Q: How can a nanobody grip a site where acidic, basic and hydrophobic side chains lie side by side, mostly on strands? The target is a DUF6948 domain-containing protein from Fibrobacter, possibly just one domain of it.

Target: MENEKKNAVYVICRGYYCGVHAGYIKEREGNHVVLNEARRLWKWKAAKGISLSEVAKYGIDASGSRVCTKCGEIWLGDVYEVIPCTGAARKTIEEAADADVG

Starting nanobody: QVQLVESGGGLVQPGGSLRLSCAASGSISPFSIMGWYRQAPGEQRESVASMGKYGYTEYADSVKGRFTISRDNAKNTVALQMNSLKPEDTAVYYCHANHLRGGRRYNYWGQGTQVTVSS

This is the structural model for those sequences.
Amino acid sequence: MENEKKNAVYVICRGYYCGVHAGYIKEREGNHVVLNEARRLWKWKAAKGISLSEVAKYGIDASGSRVCTKCGEIWLGDVYEVIPCTGAARKTIEEAADADVG
Amino acid sequence: QVQLVESGGGLVQPGGSLRLSCAASGSISPFSIMGWYRQAPGEQRESVASMGKYGYTEYADSVKGRFTISRDNAKNTVALQMNSLKPEDTAVYYCHANHLRGGRRYNYWGQGTQVTVSS
């Protein structure tokens, strides 16, 4: 049996208008990106460092971040930055509580 | 013109295994999504499994843990390993692929291969 390697790539996408999202990248063409199991990073604070690149490497500081409710699929139309996440960073984002509307 | 050709269907007893394969021709680059659908007699066609070219997979609840999808982006092939087969898995299985081009989604279908699970 050919056991497919887990090749799912978790990314952070930053767009000029659509803001910042994290999720499994399904498709990419030009500036268009489709993410699965996506969460908007309404507010993000890196666990270490200050940049979104450091969020992708080290994850978020959950107490300083606001991560929105997961959506199944999101189509983003103005993505200029796609940053692959480490497994550790992904876990911090996936495990973050849903931010309350307030 | 893209053509999808399935193989690997057949007759198998309950608890058995089959491996379906699908090869694409006429495509220059890896499809965005490749996967499998099935249609049983008297039922609507349903998604079974899919895999994006970046590795994201989705499975129907009825096959999780028993079926495994894999793909080879370089060869533009997709396979479905079907283990612990049940009579309710009996259906025609269709290879499906799509790509996004210029903001439009183009879907392609194979002709189907019969899988029959019967004692």
């Amino acid at each position: 049996m050919e056991n497919e390697k887990k090749n799912a790539v978790y990314v952070i996408c930053r767009g000029y208008y659509c803001g910042v999202h994290a999720g499994y990248i399904k498709e990419r063409e030009g500036n268009h990106v489709v993410l699965n199991e996506a969460r908007r990073l309404w507010k993000w604070k890196a666990a270490k460092g200050i940049s979104l690149s450091e969020v992708a490497k080290y994850g978020i500081d959950a107490s300083g971040s606001r991560v929105c409710t997961k959506c199944g699929e999101i189509w983003l139309g103005d993505v200029y930055e796609v940053i692959p996440c480490t497994g550790a960073a992904r876990k911090t984002i996936e495990e973050a509580a849903d931010a309350d509307v307030g | 013109q893209v053509q999808l050709v399935e193989s690997g269907g057949g007759l198998v007893q309950p608890g058995g295994s089959l491996r379906l394969s699908c090869a694409a021709s006429g495509s220059i680059s890896p499809f965005s999504i490749m996967g499998w659908y099935r249609q049983a007699p008297g039922e609507q066609r349903e998604s079974v499994a899919s895999m994006g070219k970046y590795g994201y997979t989705e499975y129907a609840d009825s096959v999780k843990g028993r079926f495994t999808i894999s793909r080879d982006n370089a060869k533009n092939t997709v396979a479905l390993q079907m283990n612990s087969l049940k009579p309710e898995d009996t259906a025609v299985y269709y290879c499906h692929a799509n790509h996004l081009r210029g903001g439009r989604r183009y879907n392609y279908w194979g002709q189907g291969t019969q899988v029959t699970v019967s004692s």

A: It has to match both shape and charge. Every structure and binding effect here is inferred by computation, not observed. Numbering runs sequentially along each chain rather than by an antibody scheme.

Q: Each trial alters the incumbent, the best nanobody so far. What comes of arginine in place of Ile33, in CDR1?

A: Predicted affinity is lower. Isoleucine rests against target Lys26 and Glu27, while the variant has no reliable placement. Arginine may be too long here.

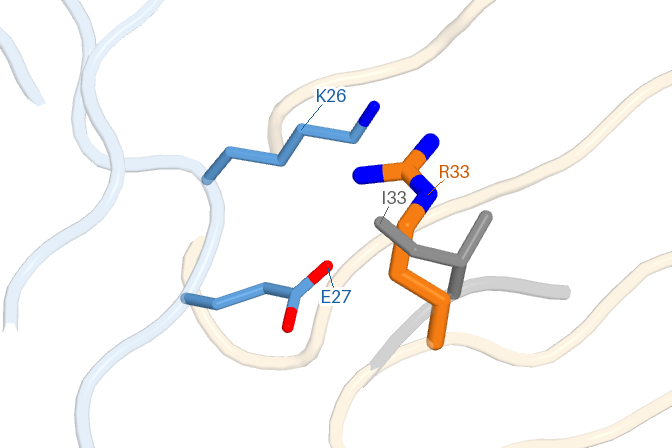
Arginine (new, orange) in place of Ile33 (old, gray), with target Lys26 and Glu27 (blue). Each close-up shows one of several predicted models, with close polar atoms joined by dashes; the discussion ignores those that don't recur across predictions.

Q: And tryptophan in place of Lys53, in CDR2?

A: It lowers predicted affinity. Lysine only grazes target Lys26 and the variant's pose is uncertain, so contacts don't explain the loss.

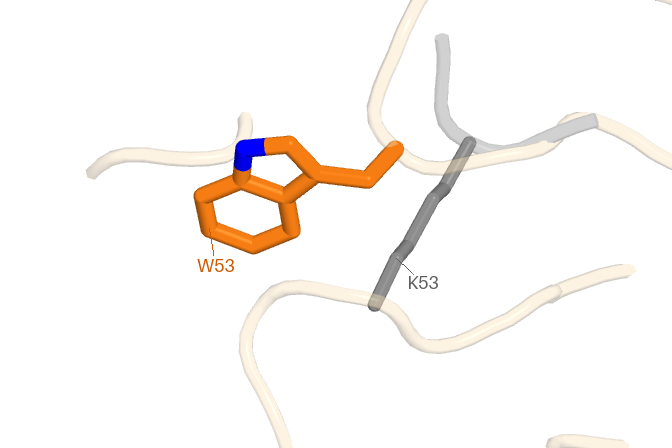
Tryptophan in place of Lys53, with no target residue near enough to draw.

Q: Arginine in place of Tyr56, also in CDR2?

A: Again predicted affinity is lower. Tyrosine lies against target Tyr24, Asn36 and Glu37, hydrogen-bonding to the last. Arginine yields no dependable pose, perhaps for want of that ring.

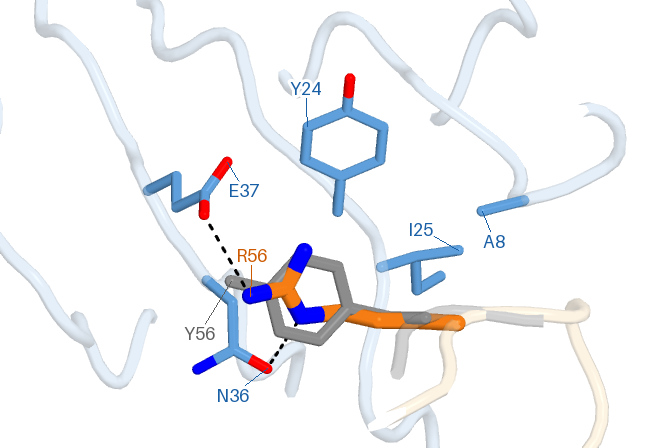
Arginine in place of Tyr56, with target Ala8, Tyr24, Ile25, Asn36 and Glu37.

Q: What about glutamine in place of Lys53 with leucine in place of Tyr54?

A: The pair has lower predicted affinity. Tyr54 meets target Val9, Ile25 and Glu27, and its backbone hydrogen-bonds to Val9's. The variant cannot be placed confidently; lost aromatic packing may contribute, but neither mutation is isolated.

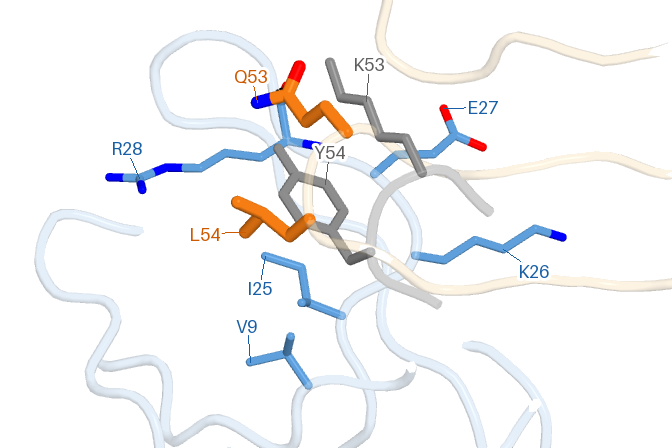
Glutamine and leucine in place of Lys53 and Tyr54, with target Val9 and Ile25 through Arg28.

Q: Tryptophan in place of Arg105, in CDR3?

A: Predicted affinity comes out lower, so the starting design remains the incumbent. Arginine forms a salt bridge with target Glu27 and leans on Trp75. Tryptophan's pose is unresolved, and its lack of charge plausibly matters.

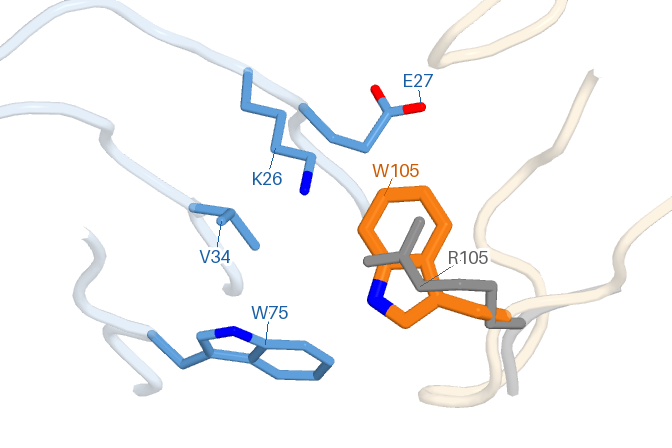
Tryptophan in place of Arg105, with target Lys26, Glu27, Val34 and Trp75.

Q: Arginine in place of Asn98, in the same loop?

A: Predicted affinity is higher, making this the incumbent. Asparagine has no steady partner, whereas arginine forms a salt bridge with target Glu27. Nanobody Arg105 adds one to target Glu73, and nanobody Leu100 replaces Tyr54 against Glu27. The attractions apparently outweigh having both arginines near the target's positive Lys26.

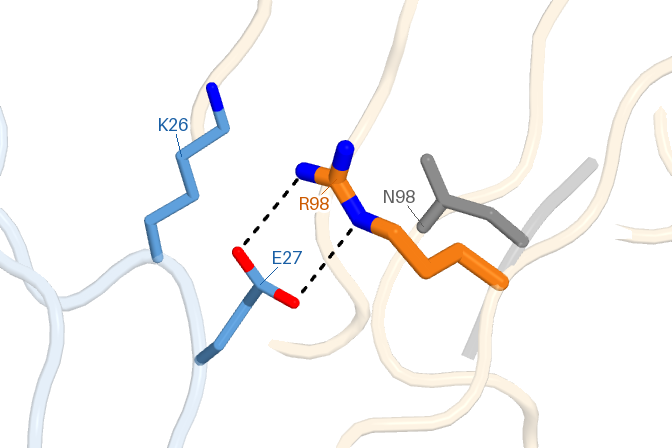
Arginine in place of Asn98, with target Lys26 and Glu27.

Q: In CDR1, glutamine in place of Ser32 with valine in place of Ile33?

A: Together they give higher predicted affinity, and both carry forward. Serine hydrogen-bonds to target Glu27; the longer glutamine rests on it and bonds to the backbone of target Arg28. Valine keeps isoleucine's contacts, while nanobody Ser50 and Tyr54 gain contact with target Lys26. Neither mutation can take sole credit.

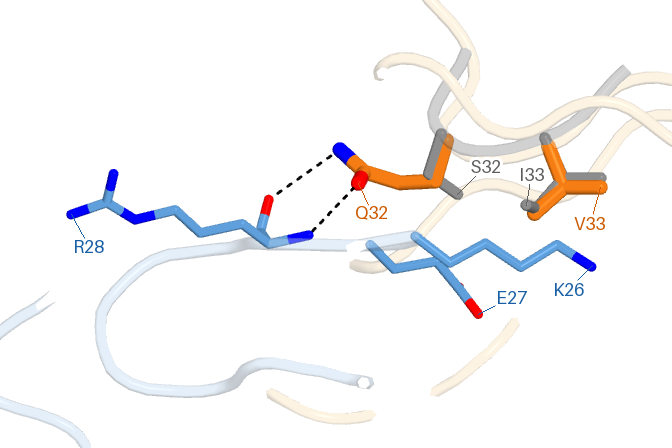
Glutamine and valine in place of Ser32 and Ile33, with target Lys26, Glu27 and Arg28.

Q: Lysine in place of Arg101, in CDR3?

A: Predicted affinity is essentially unchanged, and the incumbent stays. Either positive side chain merely brushes target Glu29.

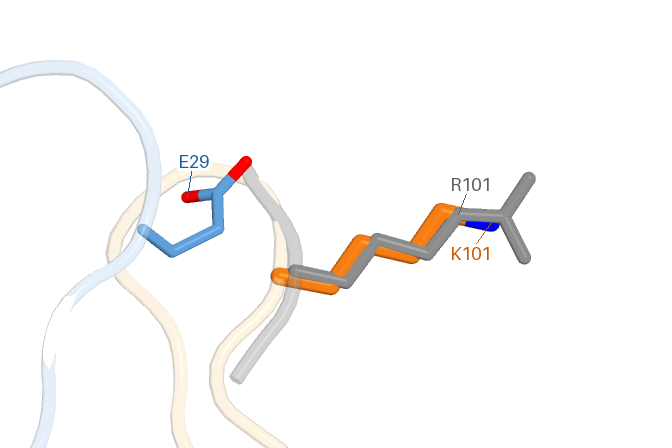
Lysine in place of Arg101, with target Glu29.

Q: How about aspartate in place of Gly52 with alanine in place of Gly55, in CDR2?

A: Predicted affinity is far lower. Gly52 skims target Lys26, and Gly55 skims target Glu4, Asn7 and Ala8. No trustworthy pose emerges. Crowding or backbone strain is possible, but the responsible mutation is unknown.

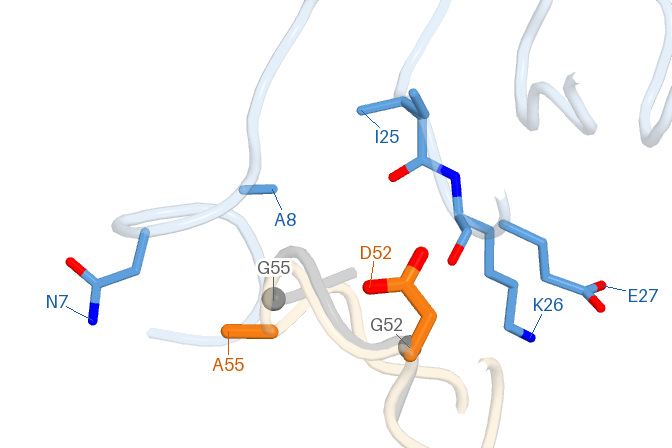
Aspartate and alanine in place of Gly52 and Gly55, overlaid on the earlier pose, with target Asn7, Ala8 and Ile25 through Glu27.

Q: Lysine in place of Arg105?

A: That lowers predicted affinity. Lysine still touches target Trp75 but loses the salt bridges to Glu27 and Glu73. Charge alone seems insufficient; arginine's broad guanidinium group probably spans the acids better.

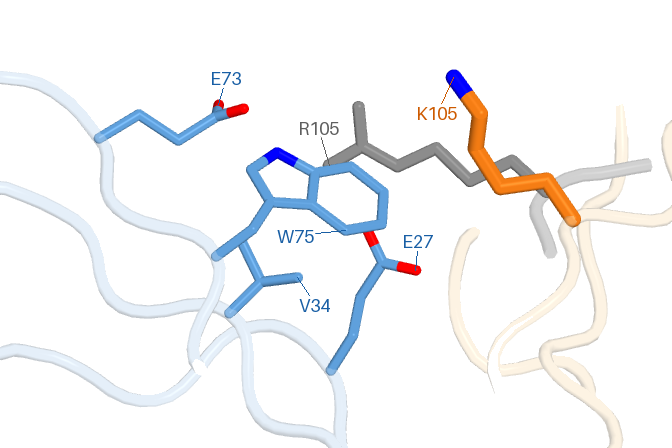
Lysine in place of Arg105, with target Glu27, Val34, Glu73 and Trp75.

Q: Proline in place of Leu100, in CDR3?

A: Much lower predicted affinity follows. Leucine sits against target Glu29 and Trp75, whereas the variant has no convincing placement. Proline may both remove that packing and distort the loop.

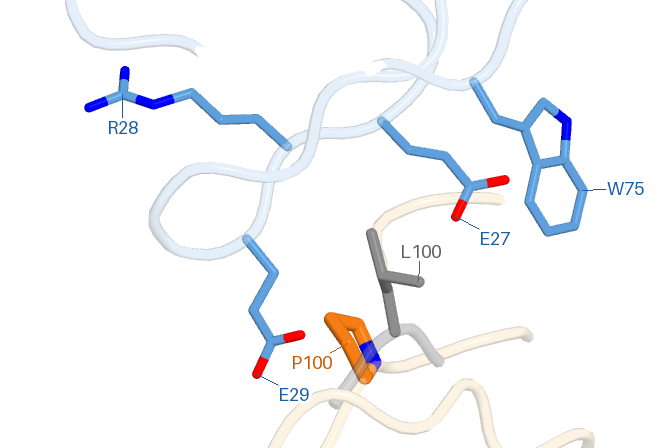
Proline in place of Leu100, with target Glu27, Arg28, Glu29 and Trp75.

Q: Serine in place of Gln32 with asparagine in place of Arg98?

A: These reversions lower predicted affinity. The hydrogen bond to target Arg28 and Arg98's salt bridge to target Glu27 disappear. Nanobody Tyr54 regains its backbone bond to target Val9, apparently too little to compensate.

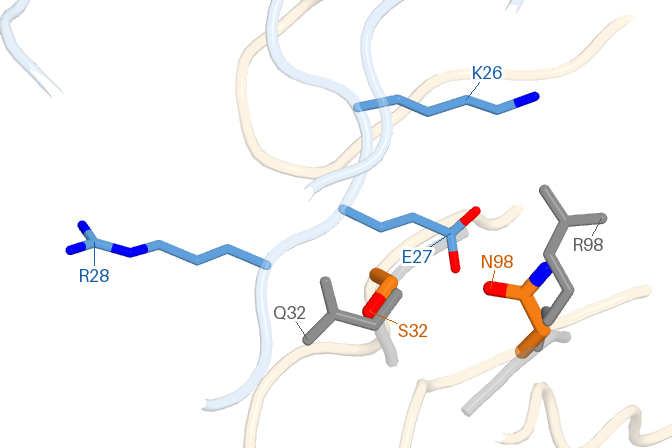
Serine and asparagine in place of Gln32 and Arg98, with target Lys26, Glu27 and Arg28.

Q: Histidine in place of Leu100?

A: Predicted affinity is far lower. Histidine gains a hydrogen bond to target Glu27 but leaves Trp75, and nanobody Arg105 loses its bridge to target Glu73. A new polar bond seems a poor exchange for those contacts.

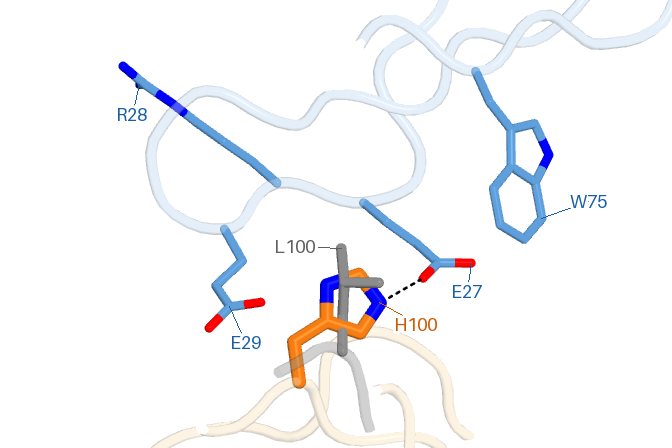
Histidine in place of Leu100, with target Glu27, Arg28, Glu29 and Trp75.

Q: In CDR2, isoleucine in place of Tyr56 with tryptophan in place of Tyr59?

A: The combination has lower predicted affinity. Isoleucine touches target Ala8, Tyr24 and Lys26 but gives up Asn36 and the hydrogen bond to Glu37. Tryptophan reaches target Glu4, where Tyr59 has no steady contact. The losses at position 56 may dominate, though this trial cannot separate the mutations.

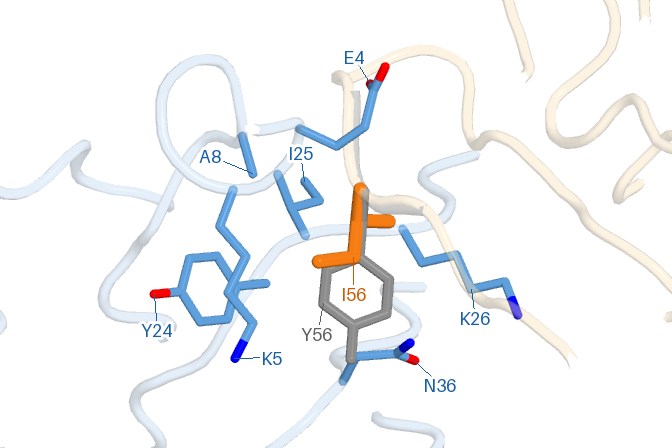
Isoleucine in place of Tyr56, with target residues including Ala8, Tyr24, Lys26 and Asn36.

Q: Leucine in place of Tyr59 with valine in place of Arg105?

A: Predicted affinity is much lower, and the pose uncertain. Valine cannot reproduce arginine's bridges to target Glu27 and Glu73, a likely cost, though leucine may contribute.

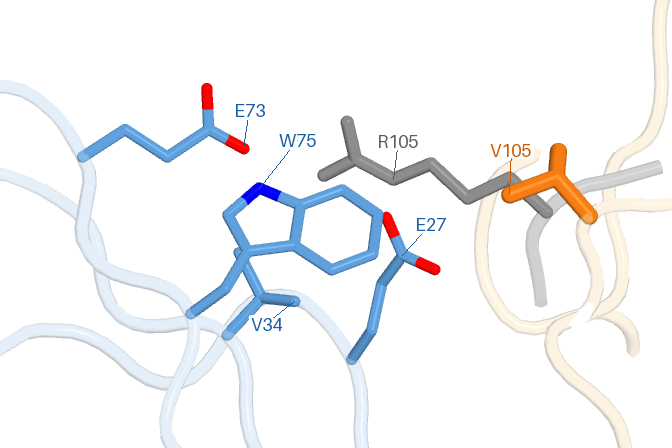
Valine in place of Arg105, with target Glu27, Val34, Glu73 and Trp75.

Q: Valine in place of Gly103 with threonine in place of Arg105?

A: Here too predicted affinity is far lower, with no reliable pose. Gly103 lightly touches target Glu29, His32 and Trp75. Valine might crowd that part of CDR3, while neutral threonine cannot form salt bridges.

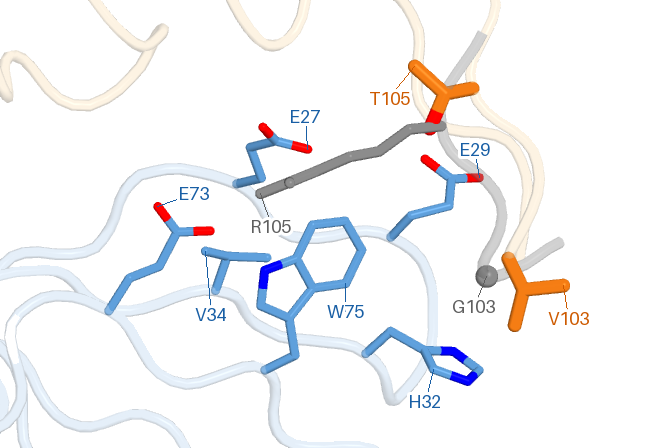
Valine and threonine in place of Gly103 and Arg105, with target residues including Glu27, Glu29, His32, Glu73 and Trp75.

Q: Arginine in place of Tyr59?

A: Predicted affinity holds about level, so tyrosine stays. Arginine makes new salt bridges to target Glu2 and Glu4. Perhaps water competes too well near the chain's end for them to help.

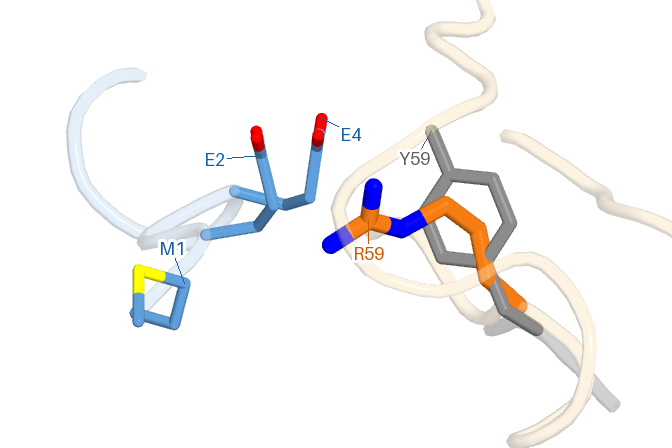
Arginine in place of Tyr59, with target Met1, Glu2 and Glu4.

Q: Asparagine in place of Ser50, in CDR2?

A: With higher predicted affinity, this becomes the incumbent. Both side chains hydrogen-bond to target Lys26, so the contacts leave the gain unexplained.

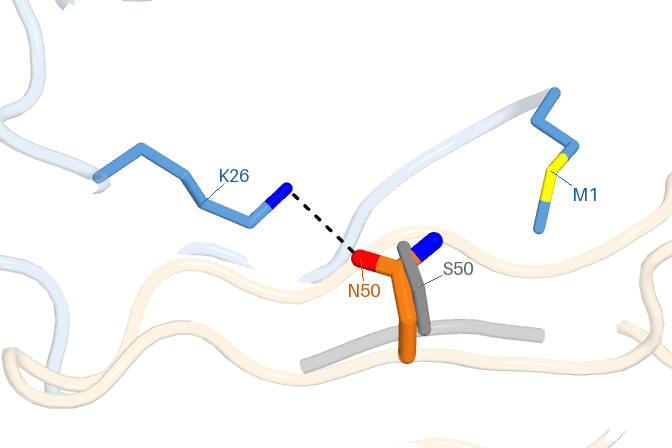
Asparagine in place of Ser50, with target Met1 and Lys26.

Q: Arginine in place of Ser29, in CDR1, with phenylalanine in place of Gly55?

A: Predicted affinity is higher, and both are kept. Position 29 has no steady target contact before or after. Phenylalanine settles against target Asn7, which glycine only skims, while nanobody Tyr54 leaves target Glu27. The ring's added surface may help, but its effect is not isolated.

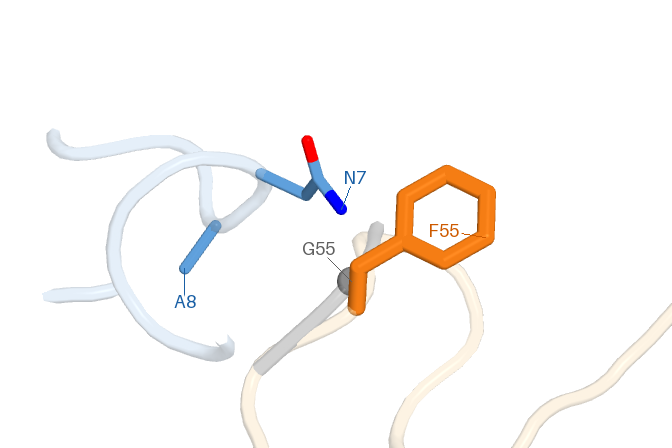
Phenylalanine in place of Gly55, with target Asn7 and Ala8.

Q: Which design is best overall?

A: This incumbent, carrying Arg29, Gln32, Val33, Asn50, Phe55 and Arg98. Its predicted affinity is far higher than the starting nanobody's, and confidence in its modelled interface is moderate.

Final nanobody: QVQLVESGGGLVQPGGSLRLSCAASGSIRPFQVMGWYRQAPGEQRESVANMGKYFYTEYADSVKGRFTISRDNAKNTVALQMNSLKPEDTAVYYCHARHLRGGRRYNYWGQGTQVTVSS

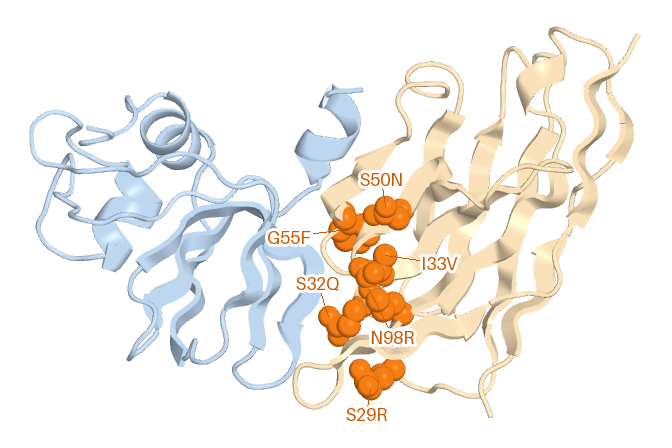
The final complex, with the target pale blue, the nanobody pale orange and the mutated side chains as orange spheres.

Q: So what does this target want from a binder?

A: The predictions favor arginines at nanobody positions 98 and 105, both pairing with target Glu27 and the latter also with Glu73. Beside them, Leu100 supplies hydrophobic contact with target Trp75, and Gly102's backbone bonds to target Glu29.

Around target Lys26, they favor polar partners, nanobody Asn50 and Glu58, alongside a compact hydrophobic residue at 33. Nanobody Gln32 reaches the backbone of target Arg28. Aromatic rings in CDR2 cover the neighboring surface: Tyr54 on target Val9 and Ile25, Phe55 on target Asn7, and Tyr56 on target Tyr24 with a hydrogen bond to Glu37.

They disfavor replacing nanobody Arg105, even with lysine, as well as proline or histidine at 100, loss of Tyr56, tryptophan at 53, and aspartate at 52 combined with alanine at 55. Positive charge needs careful placement: arginine raises predicted affinity at 98, changes little at 59, and lowers it at 33 and 56.